The chemical problem at this site is how to cover a largely helical surface on which charged side chains, nonpolar side chains and exposed backbone lie close together. The target is nitrogen fixation nifHD1 region GlnB-like protein 2 from Methanosarcina barkeri, and the binder is a nanobody. All structures and binding outcomes here come from computation, not measurement.

Target sequence: MKEVTAVVRPNKMSVTKDALDKIGYRRMTAIPVLGKGKQRGISGELNFYIQPKLLAKRYSTGMKYIPKRLLSIVVNDEDVDQVIKTIIGVNQTAQIGDGKIFVESIDEVIRIRTGEKGELALK

Starting nanobody: QLQLVESGGGLVQAGGSMRLSCAASGFSDDSDVGWHRQAPGKQRELVAKIFGGYLEYDDSVKGRFTISRDNTKNTVYLQMNSLKVEDTAVYYCAATEVRRGRLNTYWGQGTQVTVSS

Co-folded model of the target and the binder:
């Protein structure tokens, strides 16, 4: 099993969800984040909202950042390529700020309600 | 075997129209296929892309260029209208494949488009 994590533009989140739904992936976690990069006008580090005041103060000195969406989806190994292809297919503009995909191995998934493990917990 | 072959380039006057074709042998109907261009002394840039029913255009060509796909012919088209001298470039068809977590990009040979004033 793999976790596929993608950082995408906020305005691409709807089309990304739609494209993933069409290939059978409706269950994902999505959160607003601030992204670091060399995108025109803004550069900042990826972070979660811990304290909005502290975040603004921390990134106001010599750093720039851009609103992004972080999505996380856990998939079977055989589906990783299709998920990557789908995310790239709807997000790639060949411009700075298209985002990144991270793929990590997941040792176990457990459904809290039932105790089901692995692929059964993903269904 | 995966293969991309461009056609349809040539000389056209400013304000004119031209259609490029990309024969995409061995690629699936939902493949990510795009048109890129490279003007002399410049970097290659994405012009338009089609992925399934999803379309993407560079801002410089929005409203003038249209990408489309005919799956019965395995062919992707770029209709270029209201051409400008700035559109002069070699146009490349490109397609991407993801296999075993690797992104592979396949390129055609390129076709010259020259827009005269």
């Amino acid at each position: 099993m793999k976790e596929v994590t993608a950082v995408v533009r906020p305005n691409k989140m709807s089309v990304t969800k739609d494209a993933l739904d069409k290939i059978g992936y409706r269950r994902m976690t999505a959160i607003p984040v601030l992204g670091k990069g060399k995108q025109r006008g803004i550069s900042g580090e990826l972070n979660f909202y811990i304290q909005p005041k502290l975040l603004a103060k921390r990134y106001s000195t010599g750093m720039k950042y851009i609103p992004k969406r972080l999505l996380s989806i856990v998939v079977n190994d055989e589906d990783v390529d299709q998920v990557i292809k789908t995310i790239i297919g709807v997000n790639q503009t060949a411009q700075i700020g298209d985002g990144k995909i991270f793929v990590e191995s997941i040792d176990e998934v457990i459904r809290i309600r039932t105790g089901e493990k692995g692929e059964l917990a993903l269904k | 075997q995966l293969q991309l072959v461009e056609s349809g380039g040539g000389l056209v006057q400013a304000g004119g129209s031209m259609r490029l074709s990309c024969a995409a042998s061995g690629f699936s109907d939902d493949s990510d296929v795009g048109w890129h261009r490279q003007a002399p002394g410049k970097q290659r840039e994405l012009v338009a892309k089609i992925f399934g029913g999803y379309l993407e255009y560079d801002d410089s060509v929005k409203g003038r260029f249209t990408i489309s796909r005919d799956n019965t012919k395995n062919t992707v088209y770029l209709q270029m209208n209201s051409l400008k001298v700035e559109d002069t470039a070699v146009y490349y068809c490109a397609a991407t494949e993801v296999r075993r977590g690797r992104l592979n990009t396949y390129w055609g040979q390129g076709t010259q488009v020259t827009v005269s004033s």

Numbering runs sequentially along each chain, without an antibody scheme. Each step makes one or more replacements in the template, the best binder so far, which is initially the starting nanobody.

Step 1 is S28->T + G52->V. In CDR1, S28 grazes target K85, while G52 in CDR2 has no stable contact. In silico, the pair should lower affinity sharply. The binder has no reliable placement, which the sparse original contacts do not explain.

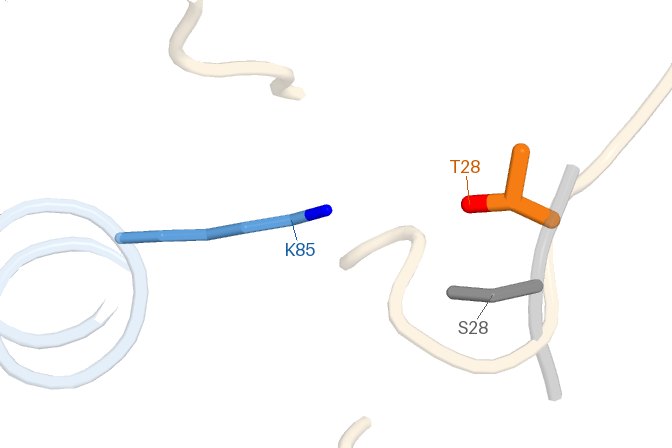
S28->T near target K85, with the old side chain gray, the new one orange and the target blue. Only one of the repeated predictions is pictured each time, with dashes for its possible hydrogen bonds; some don't hold up in repeat predictions, and the text doesn't count them.

Step 2 is K49->Y in CDR2. The lysine hydrogen-bonds to the backbone of target I88, G89 and Q92 and rests against Q92. The predicted result is much weaker binding, with no dependable binding mode. An amine on a flexible chain suits the exposed carbonyls at a helix end, and a rigid ring probably cannot imitate it.

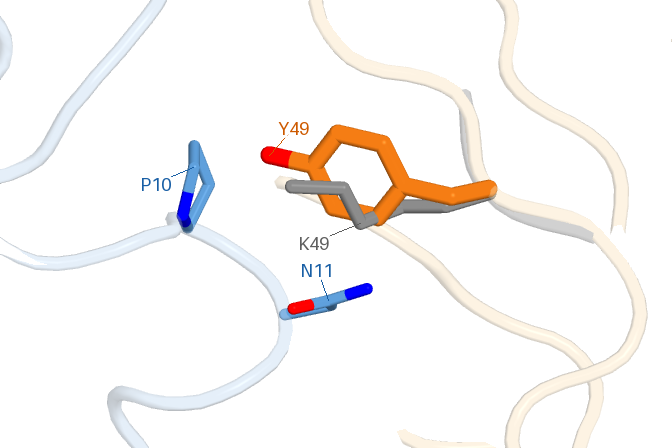
K49->Y with target P10 and N11, the old binder overlaid on the new pose.

Step 3, D30->Y, replaces the CDR1 residue that forms a salt bridge with target K85. The binder likely ranks far below the template. Its position becomes uncertain, plausibly because neutral tyrosine cannot balance the lysine's charge.

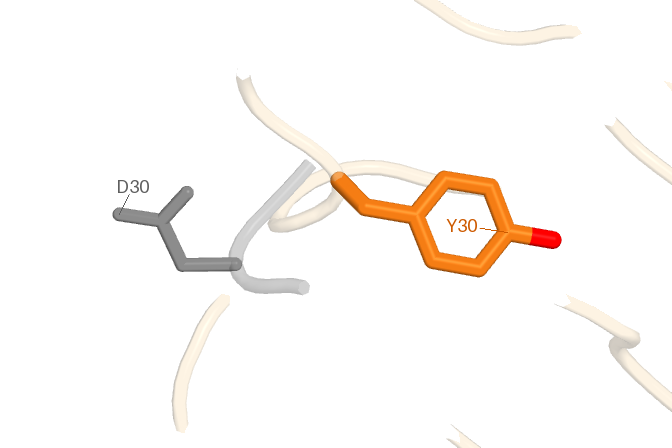
D30->Y, the old binder overlaid on the new pose, with no target residue near enough to draw.

Step 4 is V98->N in CDR3, where valine lies against target D81, I84 and K85. The prediction: a far worse binder. No trustworthy complex emerges, and a polar amide may be a poor match for target I84 and the hydrocarbon stem of K85.

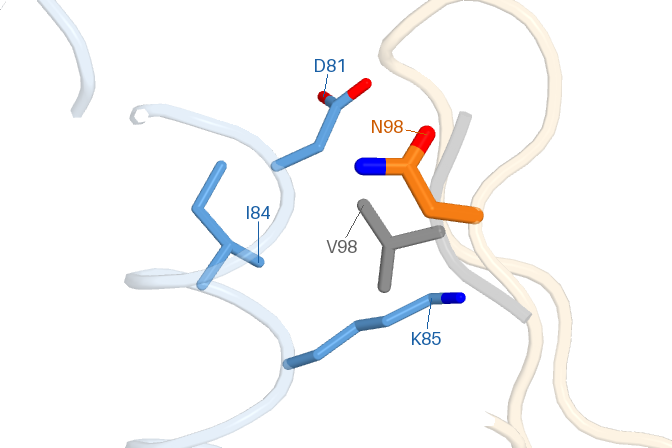
V98->N with target D81, I84 and K85.

Step 5 is D32->F + Y54->H. D32 in CDR1 brushes target I88, G89 and Q92. Y54 in CDR2 covers target V15, A19 and V90 and hydrogen-bonds to D18, K22 and the A19 backbone. Computed affinity falls steeply, and the arrangement is unresolved. Either crowding by phenylalanine or loss of the tyrosine contacts could be responsible.

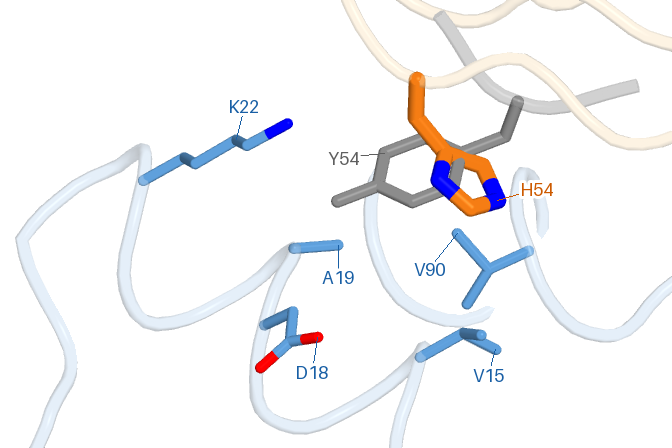
Y54->H with target V15, D18, A19, K22 and V90.

Step 6, V98->S, again replaces the valine beside target D81, I84 and K85. This produces much weaker predicted binding and no settled interface. Serine and asparagine differ in size but fare alike, which suggests that the position needs nonpolar surface.

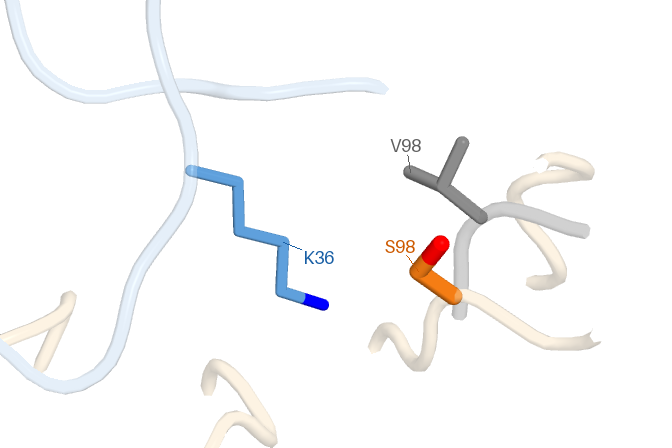
V98->S with target K36, the old binder overlaid on the new pose.

Step 7 is F51->S in CDR2, where the ring spans target K85, T86, G89 and V90. The variant is expected to rank far below the template, and it cannot be placed reliably. Target G89 has no side chain, so it probably leaves a shallow hollow that a ring fills and serine cannot.

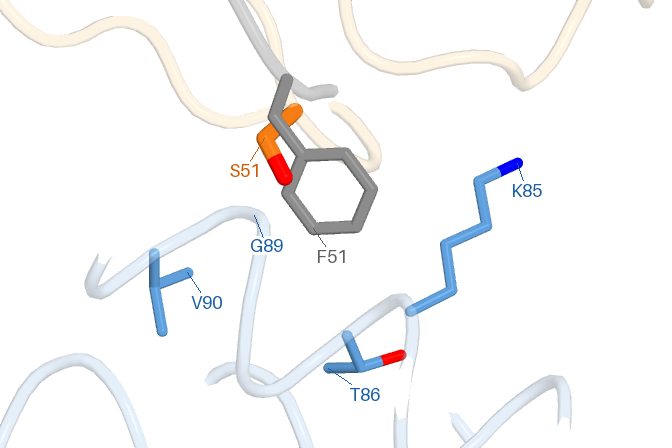
F51->S with target K85, T86, G89 and V90.

Step 8 is Y54->I + G101->R. Y54 reaches from target V90 to the stretch between V15 and K22, and the backbone of G101 in CDR3 hydrogen-bonds to target D81. The modelled outcome: a much worse binder. Without a credible structure, the lost ring cannot be separated from the added charge as a cause.

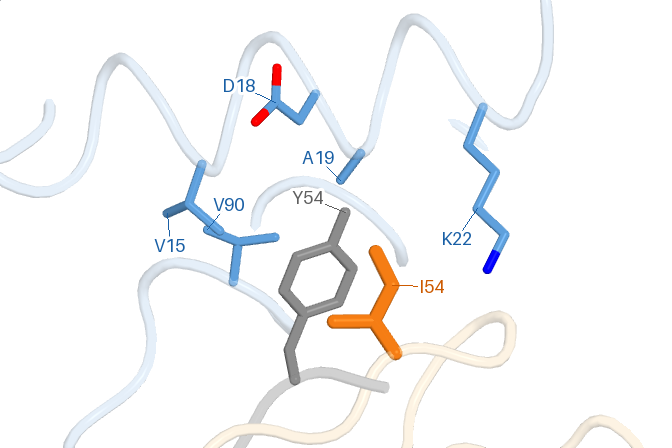
Y54->I with target V15, D18, A19, K22 and V90.

Step 9, F51->A, puts a methyl group where the ring meets target K85, T86, G89 and V90. In silico, affinity should drop greatly, and the docking is uncertain. Since alanine fares like serine, missing bulk is a likelier reason than added polarity.

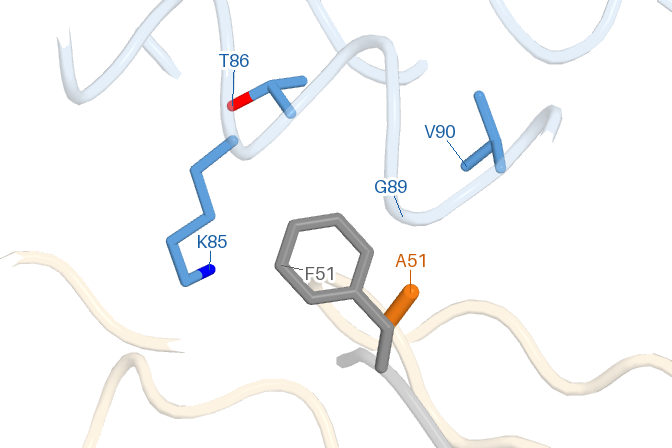
F51->A with target K85, T86, G89 and V90.

Step 10 is Y54->F + V98->W. Y54 hydrogen-bonds to target D18, A19 and K22, and V98 sits against target D81, I84 and K85. The pair produces far weaker computed binding, with no clear orientation. Phenylalanine lacks the hydroxyl and tryptophan may be too large, but neither effect is isolated.

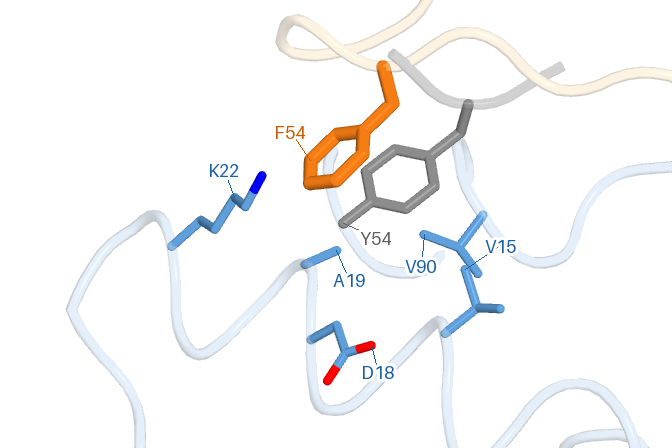
Y54->F with target V15, D18, A19, K22 and V90.

Step 11 is D32->L, at the aspartate that lightly contacts target I88, G89 and Q92. The binder likely ranks alongside the template, which is retained. L32 lies against target G89, and binder D30 adds packing and a backbone hydrogen bond with target K85. Binder K49, however, loses its contacts with target I88 and Q92, so gains and losses may cancel.

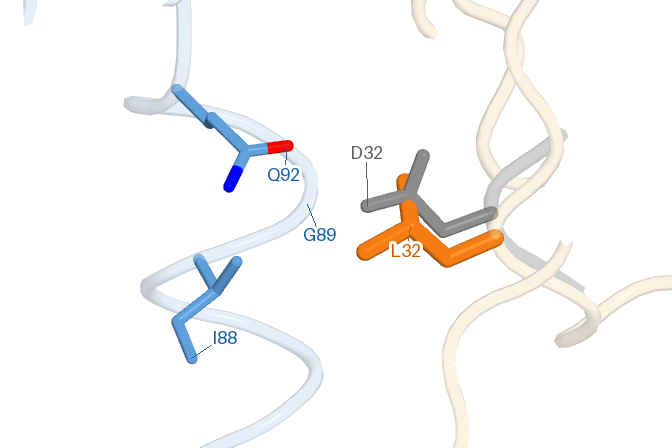
D32->L with target I88, G89 and Q92.

Step 12 is D30->E + K49->N. D30 pairs with target K85, and K49 bonds to the target backbone at I88, G89 and Q92. The prediction: a far worse binder, with no well-defined complex. Glutamate keeps the charge but adds length, while asparagine gives up both charge and reach, and either could matter.

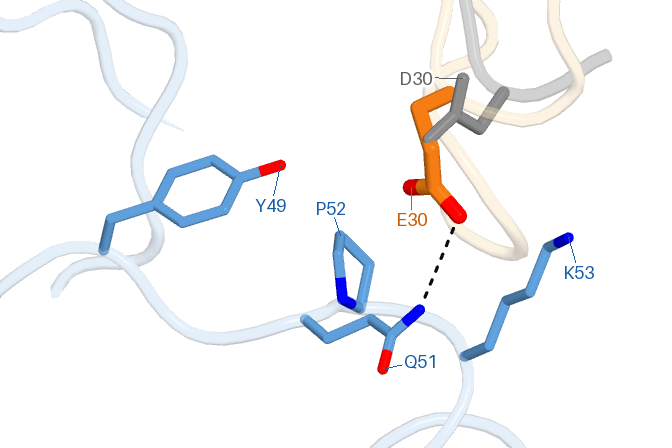
D30->E with target Y49, Q51, P52 and K53, the old binder overlaid on the new pose.

Step 13 is E56->Y + V98->N. E56 in CDR2 forms a salt bridge with target K12 and touches T93, while V98 meets target D81, I84 and K85. Modelled affinity is much lower, and the new contacts cannot be trusted. V98->N does comparable harm alone, so this says little about E56.

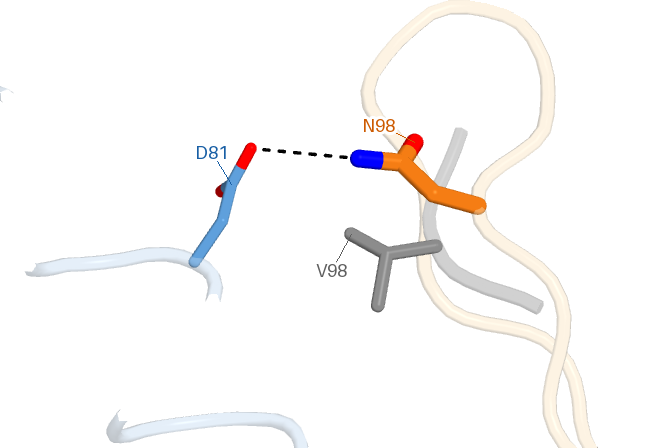
V98->N with target D81, the old binder overlaid on the new pose.

Step 14, K49->L, replaces the lysine facing the backbone of target I88, G89 and Q92. The expected effect is far weaker binding, and no convincing placement is found. Hydrocarbon alone appears insufficient here, presumably because it donates no hydrogen bonds.

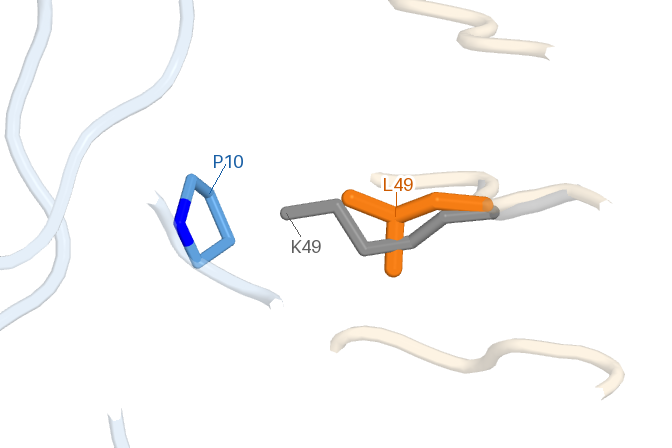
K49->L with target P10, the old binder overlaid on the new pose.

Step 15, K49->T + Y54->F, changes that same backbone-binding lysine and the tyrosine bonded to target D18, A19 and K22. The binder likely ranks far below the template, with its geometry in doubt. Loss of the amine would fit the other K49 variants, although the missing tyrosine hydroxyl may contribute.

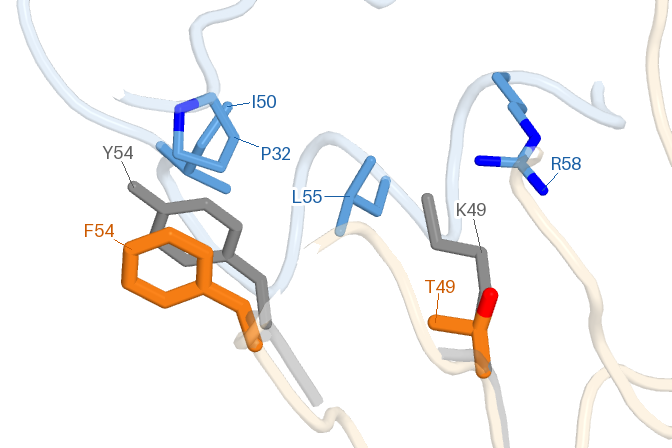
K49->T + Y54->F with target P32, I50, L55 and R58, the old binder overlaid on the new pose.

Step 16 is S28->T alone, at the serine that skims target K85. The computed outcome: a slightly better binder, which becomes the template. T28 has no persistent target contact. Binder D30 gains a backbone hydrogen bond to target K85, while binder K49 loses its bonds to target I88 and Q92. A small shift in CDR1 is possible, but the contacts do not clearly explain the gain. The loss in step 1 now points to G52->V or to the combination.

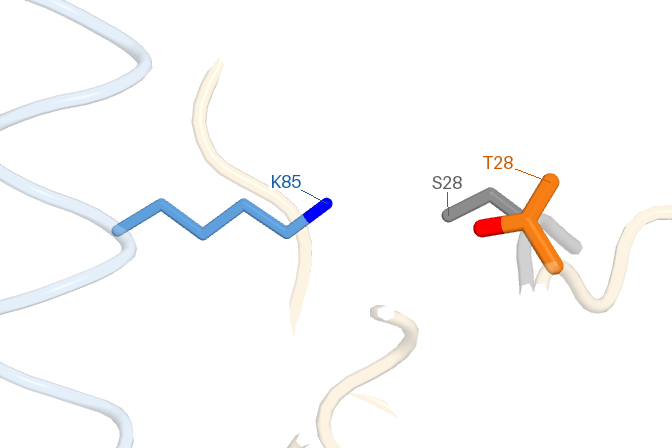
S28->T with target K85.

Step 17 is G101->M, where glycine offers only a backbone hydrogen bond to target D81. In silico, this should raise affinity, and it joins S28->T in the template. M101 keeps the bond and reaches target V80, I84 and V103. Its flexible side chain probably buries a nonpolar patch that glycine leaves uncovered.

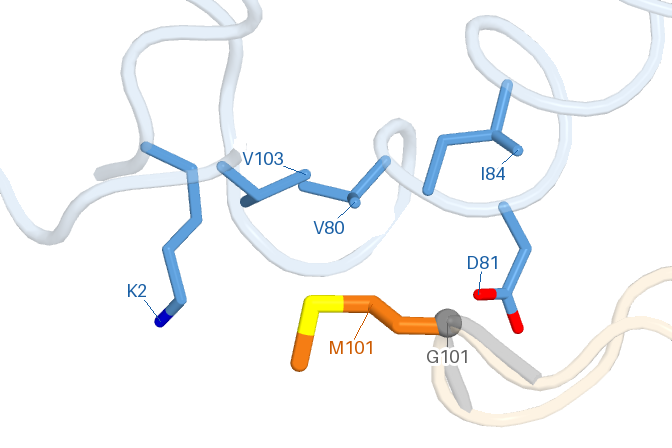
G101->M with target K2, V80, D81, I84 and V103.

Step 18 is D32->I + G52->V. D32 has glancing contact with target I88, G89 and Q92, and G52 has no regular partner. The pair produces essentially unaltered predicted binding and is not kept. I32 settles against target K85, I88 and G89, while V52 finds no lasting contact. Binder K49 regains its bond to target Q92, and binder D30 trades its backbone bond to target K85 for packing. Binder F51 loses target K85, and binder Y54 loses its bond to target K22. These shifts may offset each other, and valine at binder position 52 appears tolerable in this setting.

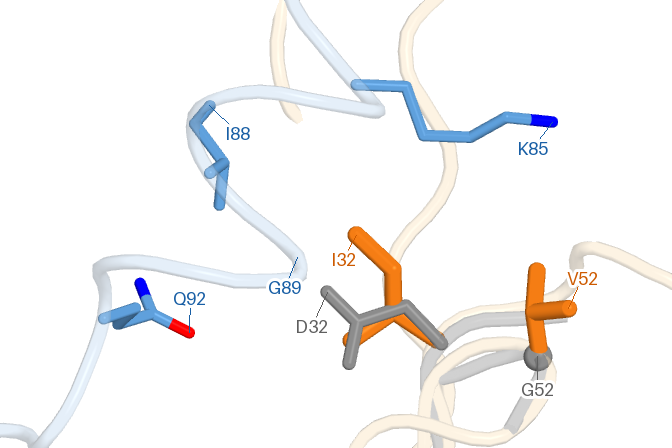
D32->I + G52->V with target K85, I88, G89 and Q92.

Step 19 is D32->I + L103->V. D32 again just reaches target I88, G89 and Q92, and L103 in CDR3 leans on target I88. The binder likely ranks slightly above the template, and both replacements are kept. I32 contacts target K85, I88 and G89, and binder V103 still meets target I88. Hydrogen bonds appear from the backbone of binder R44 to target Q95, and from binder K49 and T96 to target Q92. Binder L46 loses target A94, K49 loses its packing against target Q92, and Y54 loses its bond to target D18. The pair may seat the binder a little better around target I88, but neither replacement can take the credit alone.

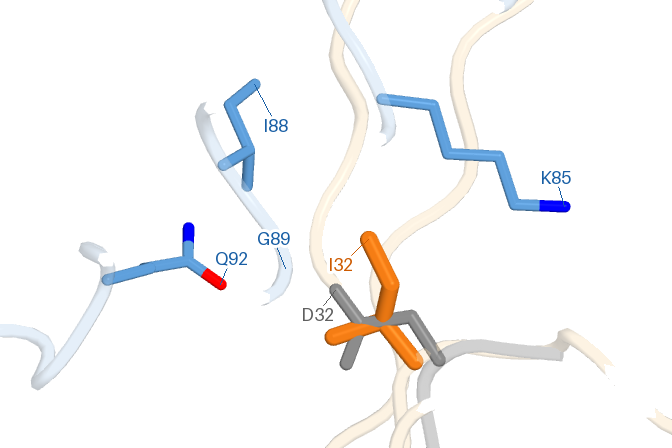
D32->I with target K85, I88, G89 and Q92.

The best design carries S28->T + D32->I + G101->M + L103->V. It is predicted to bind far better than the starting nanobody, and its interface is modelled with confidence.

Final sequence: QLQLVESGGGLVQAGGSMRLSCAASGFTDDSIVGWHRQAPGKQRELVAKIFGGYLEYDDSVKGRFTISRDNTKNTVYLQMNSLKVEDTAVYYCAATEVRRMRVNTYWGQGTQVTVSS

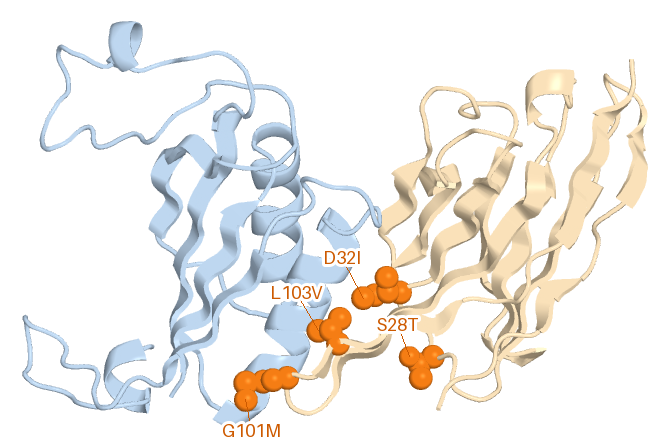
The whole final complex, with the target pale blue, the binder pale orange and the side chains that differ from the start as orange spheres.

The predictions favor nonpolar coverage of the target helix from V80 to V90. On the binder, that means a broad ring at F51, a compact hydrophobic side chain at V98 and a long flexible one at M101, the clearest single gain. Binder I32 and V103 help slightly as a pair, as does T28 alone.

Around that core, the predictions favor keeping binder K49 as a donor to the backbone at the helix end, and binder D30 as an acid opposite target K85. Binder Y54 and E56 both engage target K12 in the final model, with Y54 also against target V90. They seem worth preserving, although neither is replaced in isolation. The changes predicted to be worth avoiding are small side chains at binder position 51, polar ones at 98, tyrosine in place of the acid at 30, and loss of the lysine at 49.